Replacements in an antibody Fv against a glutathione S-transferase family protein

Target, a glutathione S-transferase family protein from Gammaproteobacteria (possibly one domain): MSTTLYGSSSTASLVVHWLLIELGIEHELVLLDFDRREHKAADYLALNPAGRVPTLRIDGLLLTEAAAIALYLADRHPEAGLLPAVGNPASGW

Starting Fv: VH: EVQLVESGGGLVQPGGSLRLSCAASGFTGGYSYYHWVRQAPGKGLEWVAYILSDGSQTSYADSVKGRFTISADTSKNTAYLQMNSLRAEDTAVYYCARTRDQYLPPYATPWGDPIPYWGQGTLVTVSS VL: DIQMTQSPSSLSASVGDRVTITCRASQSIYYDLAWYQQKPGKAPKLLIYSASKLQSGVPSRFSGSRSGTDFTLTISSLQPEDFATYYCQQYLSVPLTFGQGTKVEIK

Co-folded model of the target and the binder:
């Protein structure tokens, strides 16, 4: 299974990266340089036409939007008990 | 055990039509892509088309757009390639191939995976 | 369209040799590169995905690597069953494209 996180130093990308690490999901990390506009380059726009980060390639899917990615990871890893932390208003999600 | 079995190949004259079938078995009922990949005699591999297994998304190589139609019947776990206006350069072994099944949540974009499952191929010969 | 250029188009090698095949993408494809093996009269078989990940059931003598847009398939010690044609394939964007193939023959 291939897993690649496309991100930047943004808070949204960091949350997803942290989740992959906490879940023990082996992955590659691609950091996009926004000063060089790599998020708007043809190769990245093939993955995310909106030109935004994060994008997660996992399980043969492309997922965008950090909250949606977090919910996907929580649904696929219920043993970690992440769903209340991710989707619960009390947790700040 | 996962299996893909192609059928429908044969000899056809230029301008003719054929319909290829790919019967899939051993898949768990999630979403995946069917691909058709062809190989002309003595030549390399050429991607032709894909369809998401529920029929909702398709894509075609420029060389076949407007002439070939890919479809899927989820109830029969079968993909099809309707080939019209056949030309001599369409002569090839046509492979059905499929990505693994995936859960597809509504917020996900299905995407091409590498292709671990391949059929045996069916030969299409377009000759006068 | 993303073109995949393989090198060499053919090579001759002996059992036990280390074999290296390269593939260059015409533009960035990140890690979305697969390697396939094809024997005469048979369908392609997936060896490597995500540039370097070994497909289940593939012997560990096969490995893949990436440097920018250059990708390498390595067979560390060639076995008799490894004489075949090898293809790289990008799956970043449609149209999906294969390299032209590298035939590995017995010396």
């Amino acid at each position: 299974m291939s897993t690649t996180l496309y991100g930047s130093s943004s808070t949204a990308s960091l949350v997803v990266h942290w989740l992959l690490i906490e879940l023990g999901i082996e992955h590659e990390l691609v950091l996009l340089d926004f000063d060089r506009r790599e998020h708007k380059a043809a190769d990245y726009l093939a993955l995310n036409p909106a030109g935004r980060v994060p994008t997660l390639r996992i399980d043969g899917l492309l997922l965008t939007e950090a909250a949606a990615i977090a919910l996907y990871l929580a649904d696929r890893h219920p043993e970690a008990g992440l769903l209340p932390a991710v989707g619960n208003p009390a947790s700040g999600w | 055990e996962v299996q893909l079995v192609e059928s429908g190949g044969g000899l056809v004259q230029p301008g003719g039509s054929l319909r290829l079938s790919c019967a899939a078995s051993g898949f768990t009922g999630g979403y995946s892509y069917y691909h058709w990949v062809r190989q002309a005699p003595g030549k390399g591999l050429e991607w032709v088309a894909y369809i998401l297994s529920d029929g909702s998304q398709t894509s075609y190589a420029d060389s076949v757009k407007g002439r070939f139609t890919i479809s899927a019947d989820t109830s029969k776990n079968t993909a099809y390639l309707q080939m019209n206006s056949l030309r001599a350069e369409d002569t090839a072994v046509y492979y059905c191939a499929r990505t693994r099944d995936q859960y597809l949540p509504p917020y996900a974009t299905p995407w091409g995976d590498p292709i671990p499952y391949w059929g045996q191929g069916t030969l299409v010969t377009v000759s006068s | 369209d993303i073109q995949m250029t393989q090198s060499p188009s053919s090579l001759s090698a002996s059992v036990g040799d280390r074999v290296t095949i390269t593939c260059r993408a015409s533009q960035s494809i990140y890690y979305d590169l697969a390697w396939y093996q094809q024997k005469p009269g048979k369908a392609p078989k997936l060896l490597i995905y995500s540039a370097s990940k070994l497909q289940s059931g593939v012997p560990s003598r096969f490995s893949g690597s990436r440097s920018g847009t250059d990708f390498t398939l390595t067979i560390s010690s060639l076995q008799p069953e490894d004489f075949a044609t090898y293809y790289c394939q990008q799956y970043l964007s449609v149209p999906l494209t294969f390299g032209q193939g590298t035939k590995v023959e017995i010396k």

The site spans the target's N-terminus, strand residues including Tyr6 and Val30, the Arg57–Leu63 hairpin, and helices bearing Asp43 and Tyr72. Antibody residues are marked VH or VL, unmarked residues belong to the target, and numbering is sequential along each chain. All structures and binding outcomes here are computed predictions; none comes from an assay. Each round starts from the parent sequence, the best design so far.

Round 1. Q: VH Tyr103 rests against Arg76. Does VH Tyr103→Asp leave the target more firmly bound? A: No, predicted binding is weaker, and the parent sequence stays. The variant has no reliable pose. Aspartate could in principle pair with arginine, but that possibility is apparently not enough in this background.

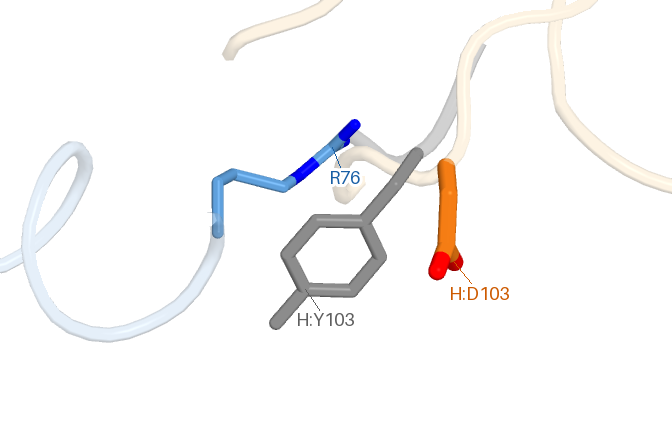
VH Tyr103→Asp overlaid on the parent's pose near Arg76, with the old side chain gray, the new one orange and the target's residues blue. Throughout, dashed lines are the polar contacts of just the one model drawn; some don't hold up in repeat predictions, and the text doesn't count them.

Round 2. Q: VH Gln102 contacts Asp59 and hydrogen-bonds to its backbone, while VH Trp111 pairs backbone to backbone with Gly60. Should VH Gln102→Val with VH Trp111→Val count as a gain of binding? A: Yes, a gain is predicted, and both are carried forward. VH Val102 only grazes Asp59, Gly60 and Leu61. VH Val111 keeps the backbone bond and nestles against Arg57, Gly60, Leu61 and Leu62, while VL Tyr30 loses its hydrogen bond to the Tyr44 backbone. Valine favors extended backbones and may suit the hairpin's edge, though either replacement could be responsible.

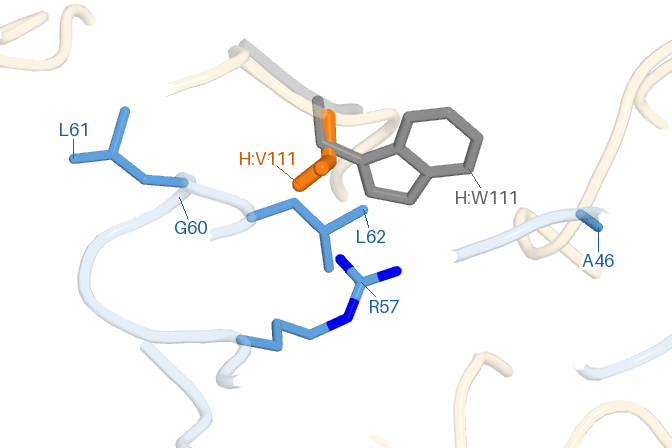
VH Trp111→Val with Ala46, Arg57, Gly60, Leu61 and Leu62.

Round 3. Q: VH Pro105 lies against Leu61 and Tyr72, and VL Ser28 hydrogen-bonds to Asp43. Is it true that VH Pro105→Phe with VL Ser28→Tyr binds more poorly? A: Yes, far more poorly in the prediction, so both are dropped. No dependable pose emerges. Either aromatic ring might crowd a place where a small residue fits.

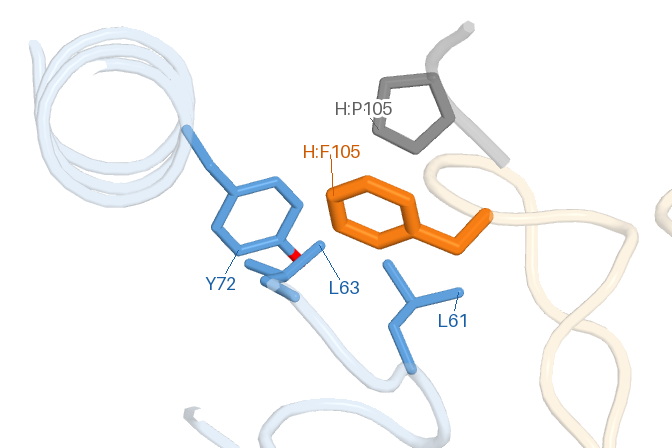
VH Pro105→Phe overlaid on the parent's pose, with Leu61, Leu63 and Tyr72.

Round 4. Q: VH Tyr103 now brushes Leu61, Asp75 and Arg76, and VL Ser93 just reaches Ala46. Would VH Tyr103→Pro with VL Ser93→Leu disrupt binding? A: Yes, modelled binding is severely disrupted, and neither is kept. The new contacts are uncertain. Proline might distort CDR-H3 by restricting its backbone, or leucine might lack room.

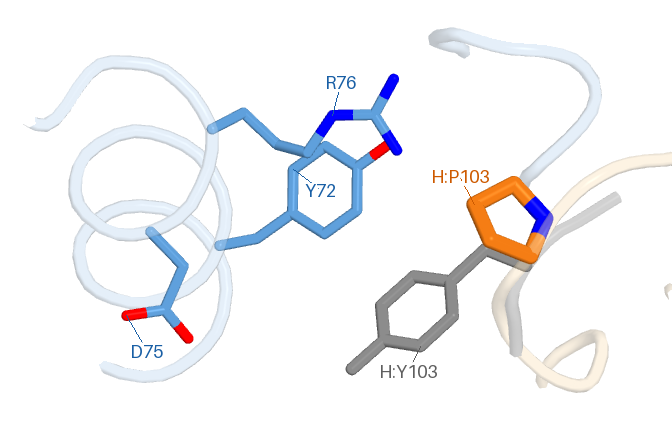
VH Tyr103→Pro with Tyr72, Asp75 and Arg76.

Round 5. Q: VH Val102 skims the hairpin, while VL Tyr30 sits among Tyr6, Val30, Asp43, Tyr44 and Leu47, hydrogen-bonding to Asp43. Does VH Val102→Ile with VL Tyr30→Ile hold the target more firmly? A: No, the computed hold is much weaker, and the parent sequence stands. The variant cannot be placed with confidence. Branched isoleucine may fill this largely hydrophobic patch less well than a flat ring, although the VH change could also contribute.

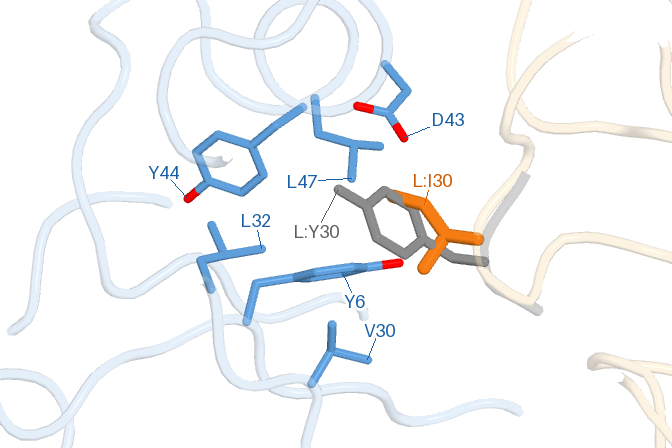
VL Tyr30→Ile with Tyr6, Val30, Leu32, Asp43, Tyr44 and Leu47.

Round 6. Q: VL Leu92 leans on Asp43 and Leu47, and VL Ser93 lightly touches Ala46. Should VL Leu92→Arg with VL Ser93→Phe be considered a gain-of-binding variant? A: No, a large loss is predicted, and both are discarded. With no trustworthy pose, one can only suspect that a charge beside Leu47, or the added bulk, fits this helix badly.

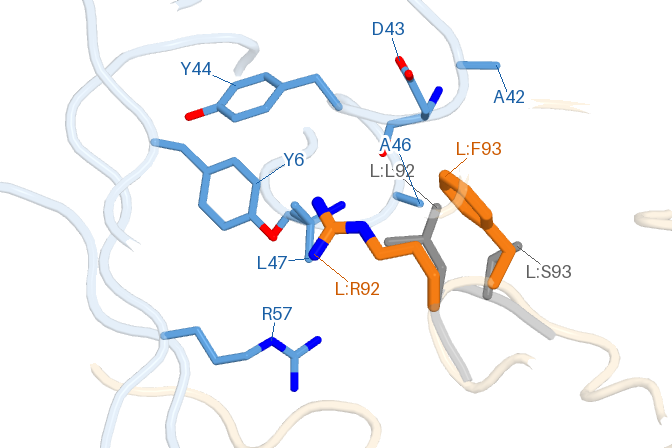
VL Leu92→Arg and VL Ser93→Phe overlaid on the parent's pose, with residues including Asp43, Ala46 and Leu47.

Round 7. Q: VH Tyr103 still has only glancing contacts, and VL Tyr30 occupies its patch, bonded to Asp43. Is it true that VH Tyr103→Asp with VL Tyr30→Phe binds more poorly? A: No, it is predicted to bind more strongly, and both enter the parent sequence. VH Asp103 grazes Leu61 and Arg76. VL Phe30 keeps the same neighbors without the hydrogen bond, suggesting that the ring matters more than the hydroxyl. The aspartate lost on its own in round 1, but the background has since changed, so phenylalanine cannot take sole credit.

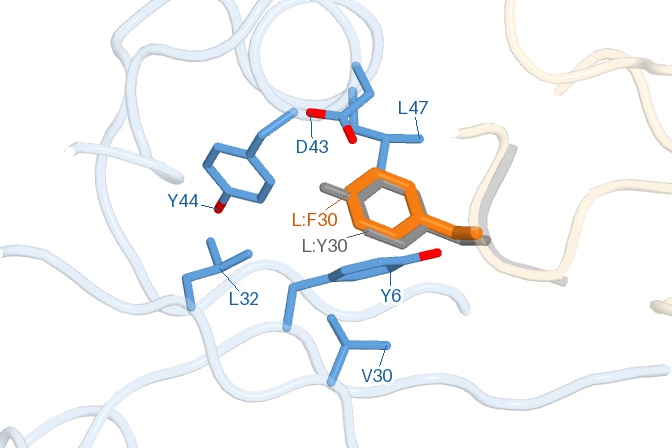
VL Tyr30→Phe with Tyr6, Val30, Leu32, Asp43, Tyr44 and Leu47.

Round 8. Q: VH Val111 lies along Gly60, Leu61 and Leu62, and VL Asp32 forms a salt bridge with Arg57. Would VH Val111→Tyr with VL Asp32→Thr disrupt binding? A: Yes, predicted binding falls sharply, and neither is retained. The pose is unresolved. Threonine lacks the charge to pair with Arg57, and tyrosine restores bulk beside the hairpin; either could be costly.

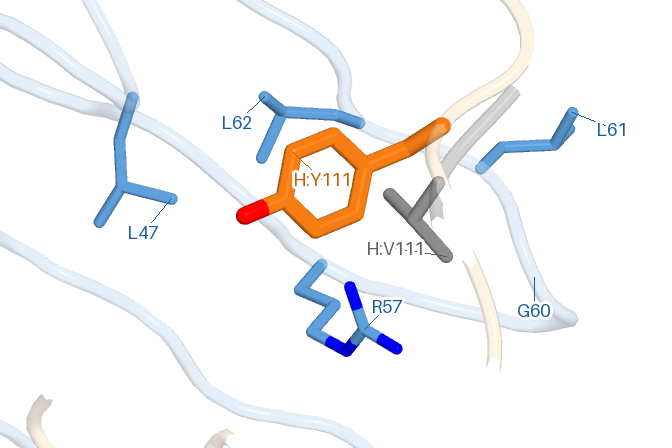
VH Val111→Tyr with Leu47, Arg57, Gly60, Leu61 and Leu62.

Round 9. Q: VH Asp103 brushes Leu61 and Arg76, and VL Ser28 hydrogen-bonds to Asp43. Does VH Asp103→Arg with VL Ser28→His give a firmer hold? A: No, the modelled hold is far looser, so the parent sequence remains. No pose is convincing. Arginine might be repelled by Arg76, and histidine might fail to reproduce serine's close fit.

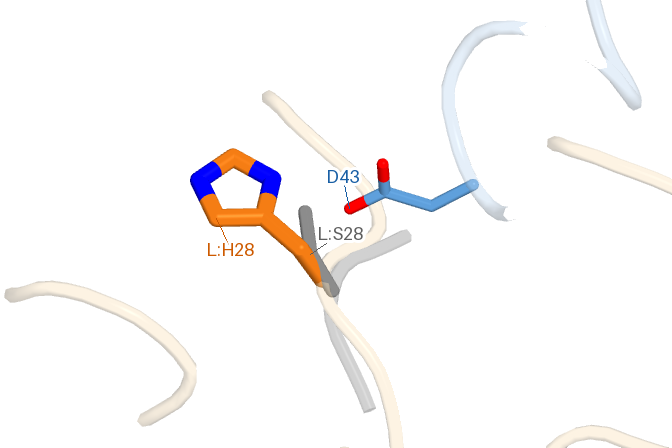
VL Ser28→His with Asp43.

Round 10. Q: VH Pro114 has no consistent target contact. Should VH Pro114→Glu count as a gain of binding? A: Yes, the predicted gain is large, and it is carried forward. VH Glu114 hydrogen-bonds to the Met1 backbone, and VH Val102 now also meets Met1. A carboxylate plausibly suits the positively charged N-terminus, and removing proline may let the loop adjust.

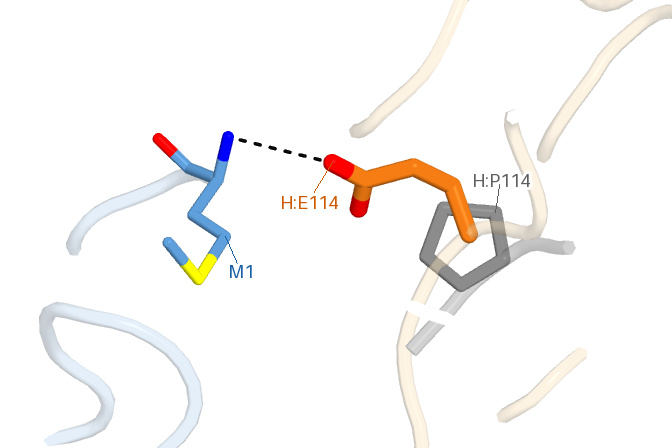
VH Pro114→Glu with Met1.

Round 11. Q: VH Thr58, in CDR-H2, makes no lasting target contact. Is it true that VH Thr58→Lys binds more poorly? A: No, computed binding is comparable, and the parent sequence is unchanged. Lysine also finds no regular partner, which probably explains the result.

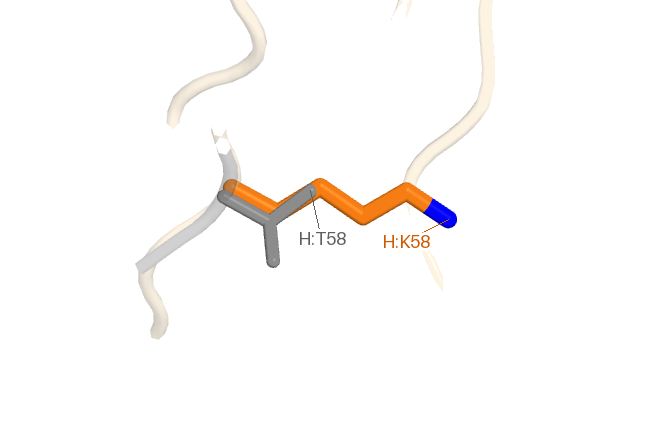
VH Thr58→Lys, with no target residue near enough to draw.

Round 12. Q: VH Ser32, in CDR-H1, does not steadily engage the target. Would VH Ser32→Ala disrupt binding? A: No, predicted binding looks undisturbed, and serine stays. Alanine is likewise unengaged, so the hydroxyl seems to matter little.

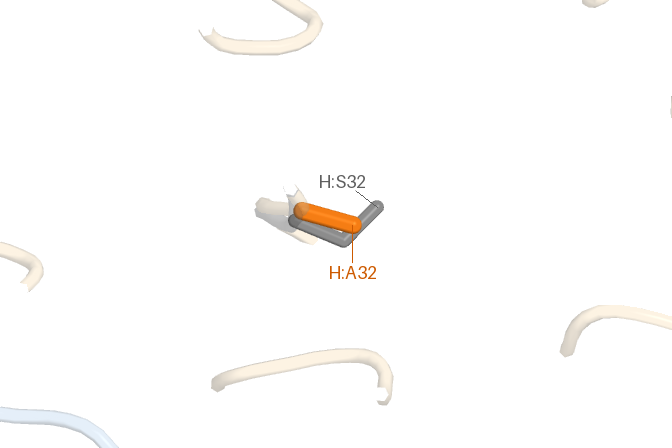
VH Ser32→Ala, with no target residue within drawing range.

Round 13. Q: VL Leu92 contacts Asp43 and Leu47. Does VL Leu92→Phe leave the target more firmly bound? A: No, about as firmly in the prediction, so leucine stays. The ring also reaches Ala46, VH Val102 meets Asp59, and VH Asp113 and VH Glu114 hydrogen-bond to Ser2. Why these additions bring no benefit is unclear.

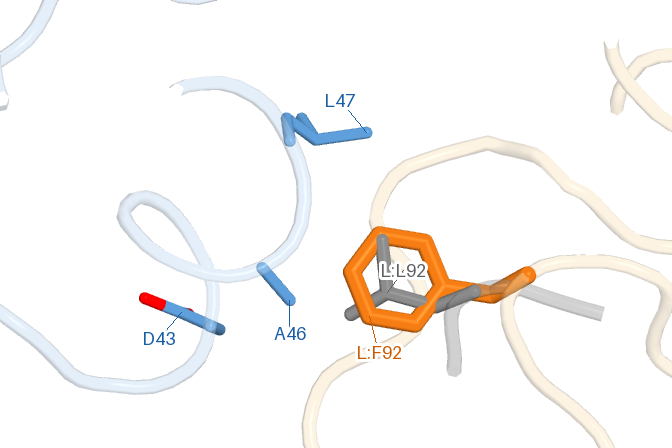
VL Leu92→Phe with Asp43, Ala46 and Leu47.

Round 14. Q: VH Pro105 rests on Leu61 and Tyr72, while salt bridges join VL Asp32 to Arg57 and VL Lys53 to Glu26 and Glu28. Should VH Pro105→Leu, VL Asp32→Met and VL Lys53→Arg together count as a gain? A: No, modelled binding drops steeply, and all are rejected. VL Arg53 preserves its salt bridges, but VL Met32 merely lies against Arg57, and VH Leu105 retains only Tyr72. VH Val111 loses its packing with Gly60, and VH Glu114 its bond to Met1. The missing charge pair and a shifted CDR-H3 are plausible causes.

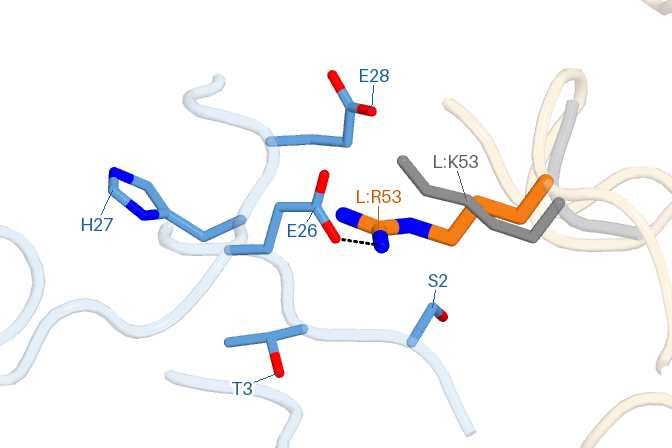
VL Lys53→Arg with Ser2, Thr3, Glu26, His27 and Glu28.

Round 15. Q: VH Val111 hugs the hairpin, VL Tyr91 grazes Arg57, and VL Leu92 contacts Asp43 and Leu47. Is it true that combining VH Val111→Leu, VL Tyr91→Trp and VL Leu92→Phe weakens binding? A: Yes, predicted binding is much weaker, and none is kept. There is no reliable pose to inspect. Since the phenylalanine was neutral alone, the other enlargements, or their combination with it, may crowd the interface.

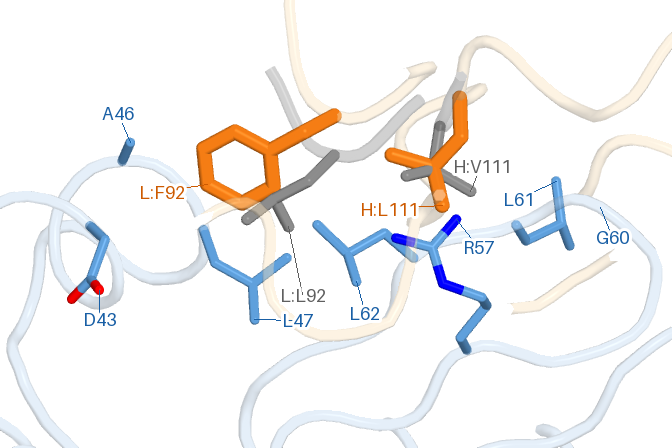
VH Val111→Leu and VL Leu92→Phe with residues including Asp43, Leu47, Arg57 and Leu62.

Round 16. Q: VH Pro110 skims Gly60 and Leu61, the VH Gly112 backbone hydrogen-bonds to Arg57, and VL Tyr31 covers Glu28 and Val30. Would VH Pro110→Val, VH Gly112→Leu and VL Tyr31→Phe disrupt binding? A: No, they enhance predicted binding, and all are kept. Each new residue preserves its predecessor's contacts, while VH Val102 no longer rests on Met1. The contacts do not explain the gain.

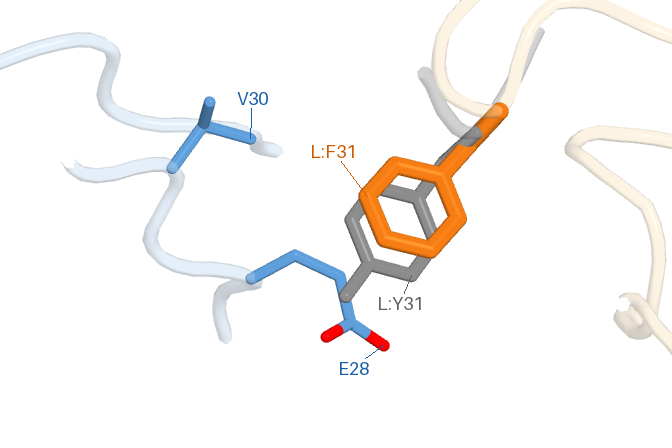
VL Tyr31→Phe with Glu28 and Val30.

The best design combines rounds 2, 7, 10 and 16 and is predicted to bind far better than the starting Fv, with a confidently modelled interface: VH: EVQLVESGGGLVQPGGSLRLSCAASGFTGGYSYYHWVRQAPGKGLEWVAYILSDGSQTSYADSVKGRFTISADTSKNTAYLQMNSLRAEDTAVYYCARTRDVDLPPYATVVLDEIPYWGQGTLVTVSS VL: DIQMTQSPSSLSASVGDRVTITCRASQSIFFDLAWYQQKPGKAPKLLIYSASKLQSGVPSRFSGSRSGTDFTLTISSLQPEDFATYYCQQYLSVPLTFGQGTKVEIK

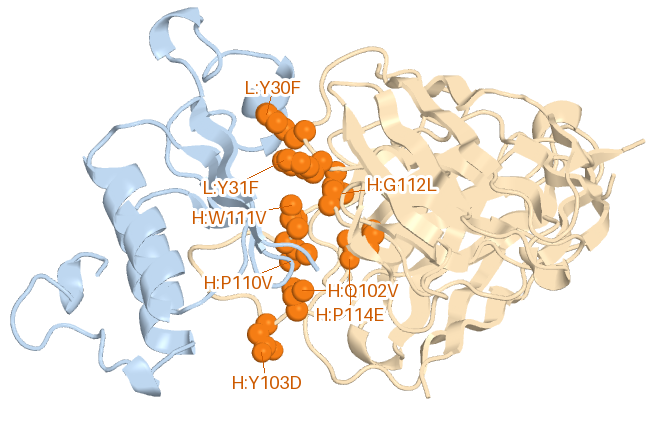
The final complex, with the target pale blue, the Fv pale orange and side chains that differ from the start as orange spheres.

The predictions favor a CDR-H3 that follows the target's hairpin, with backbone bonds from VH Thr109 to Leu62 and from VH Val111 to Gly60. VH Pro105, VH Tyr107 and VH Ala108 cover the hydrophobic surface around Leu61, Leu63 and Tyr72. They also favor an aromatic ring at VL 30 and VL 31, a small hydrogen-bonding residue at VL 28, and leucine or phenylalanine at VL 92. Acidic side chains complete the fit: VL Asp32 and VH Asp113 pair with Arg57, and VH Glu114, the clearest individual gain, reaches Met1.

The predictions disfavor bulk at VH 105, VH 111 or VL 28, loss of the VL 30 ring or the VL 32 charge, and proline or arginine at VH 103. These cautions come from combined replacements, so the blame at any single position remains an inference.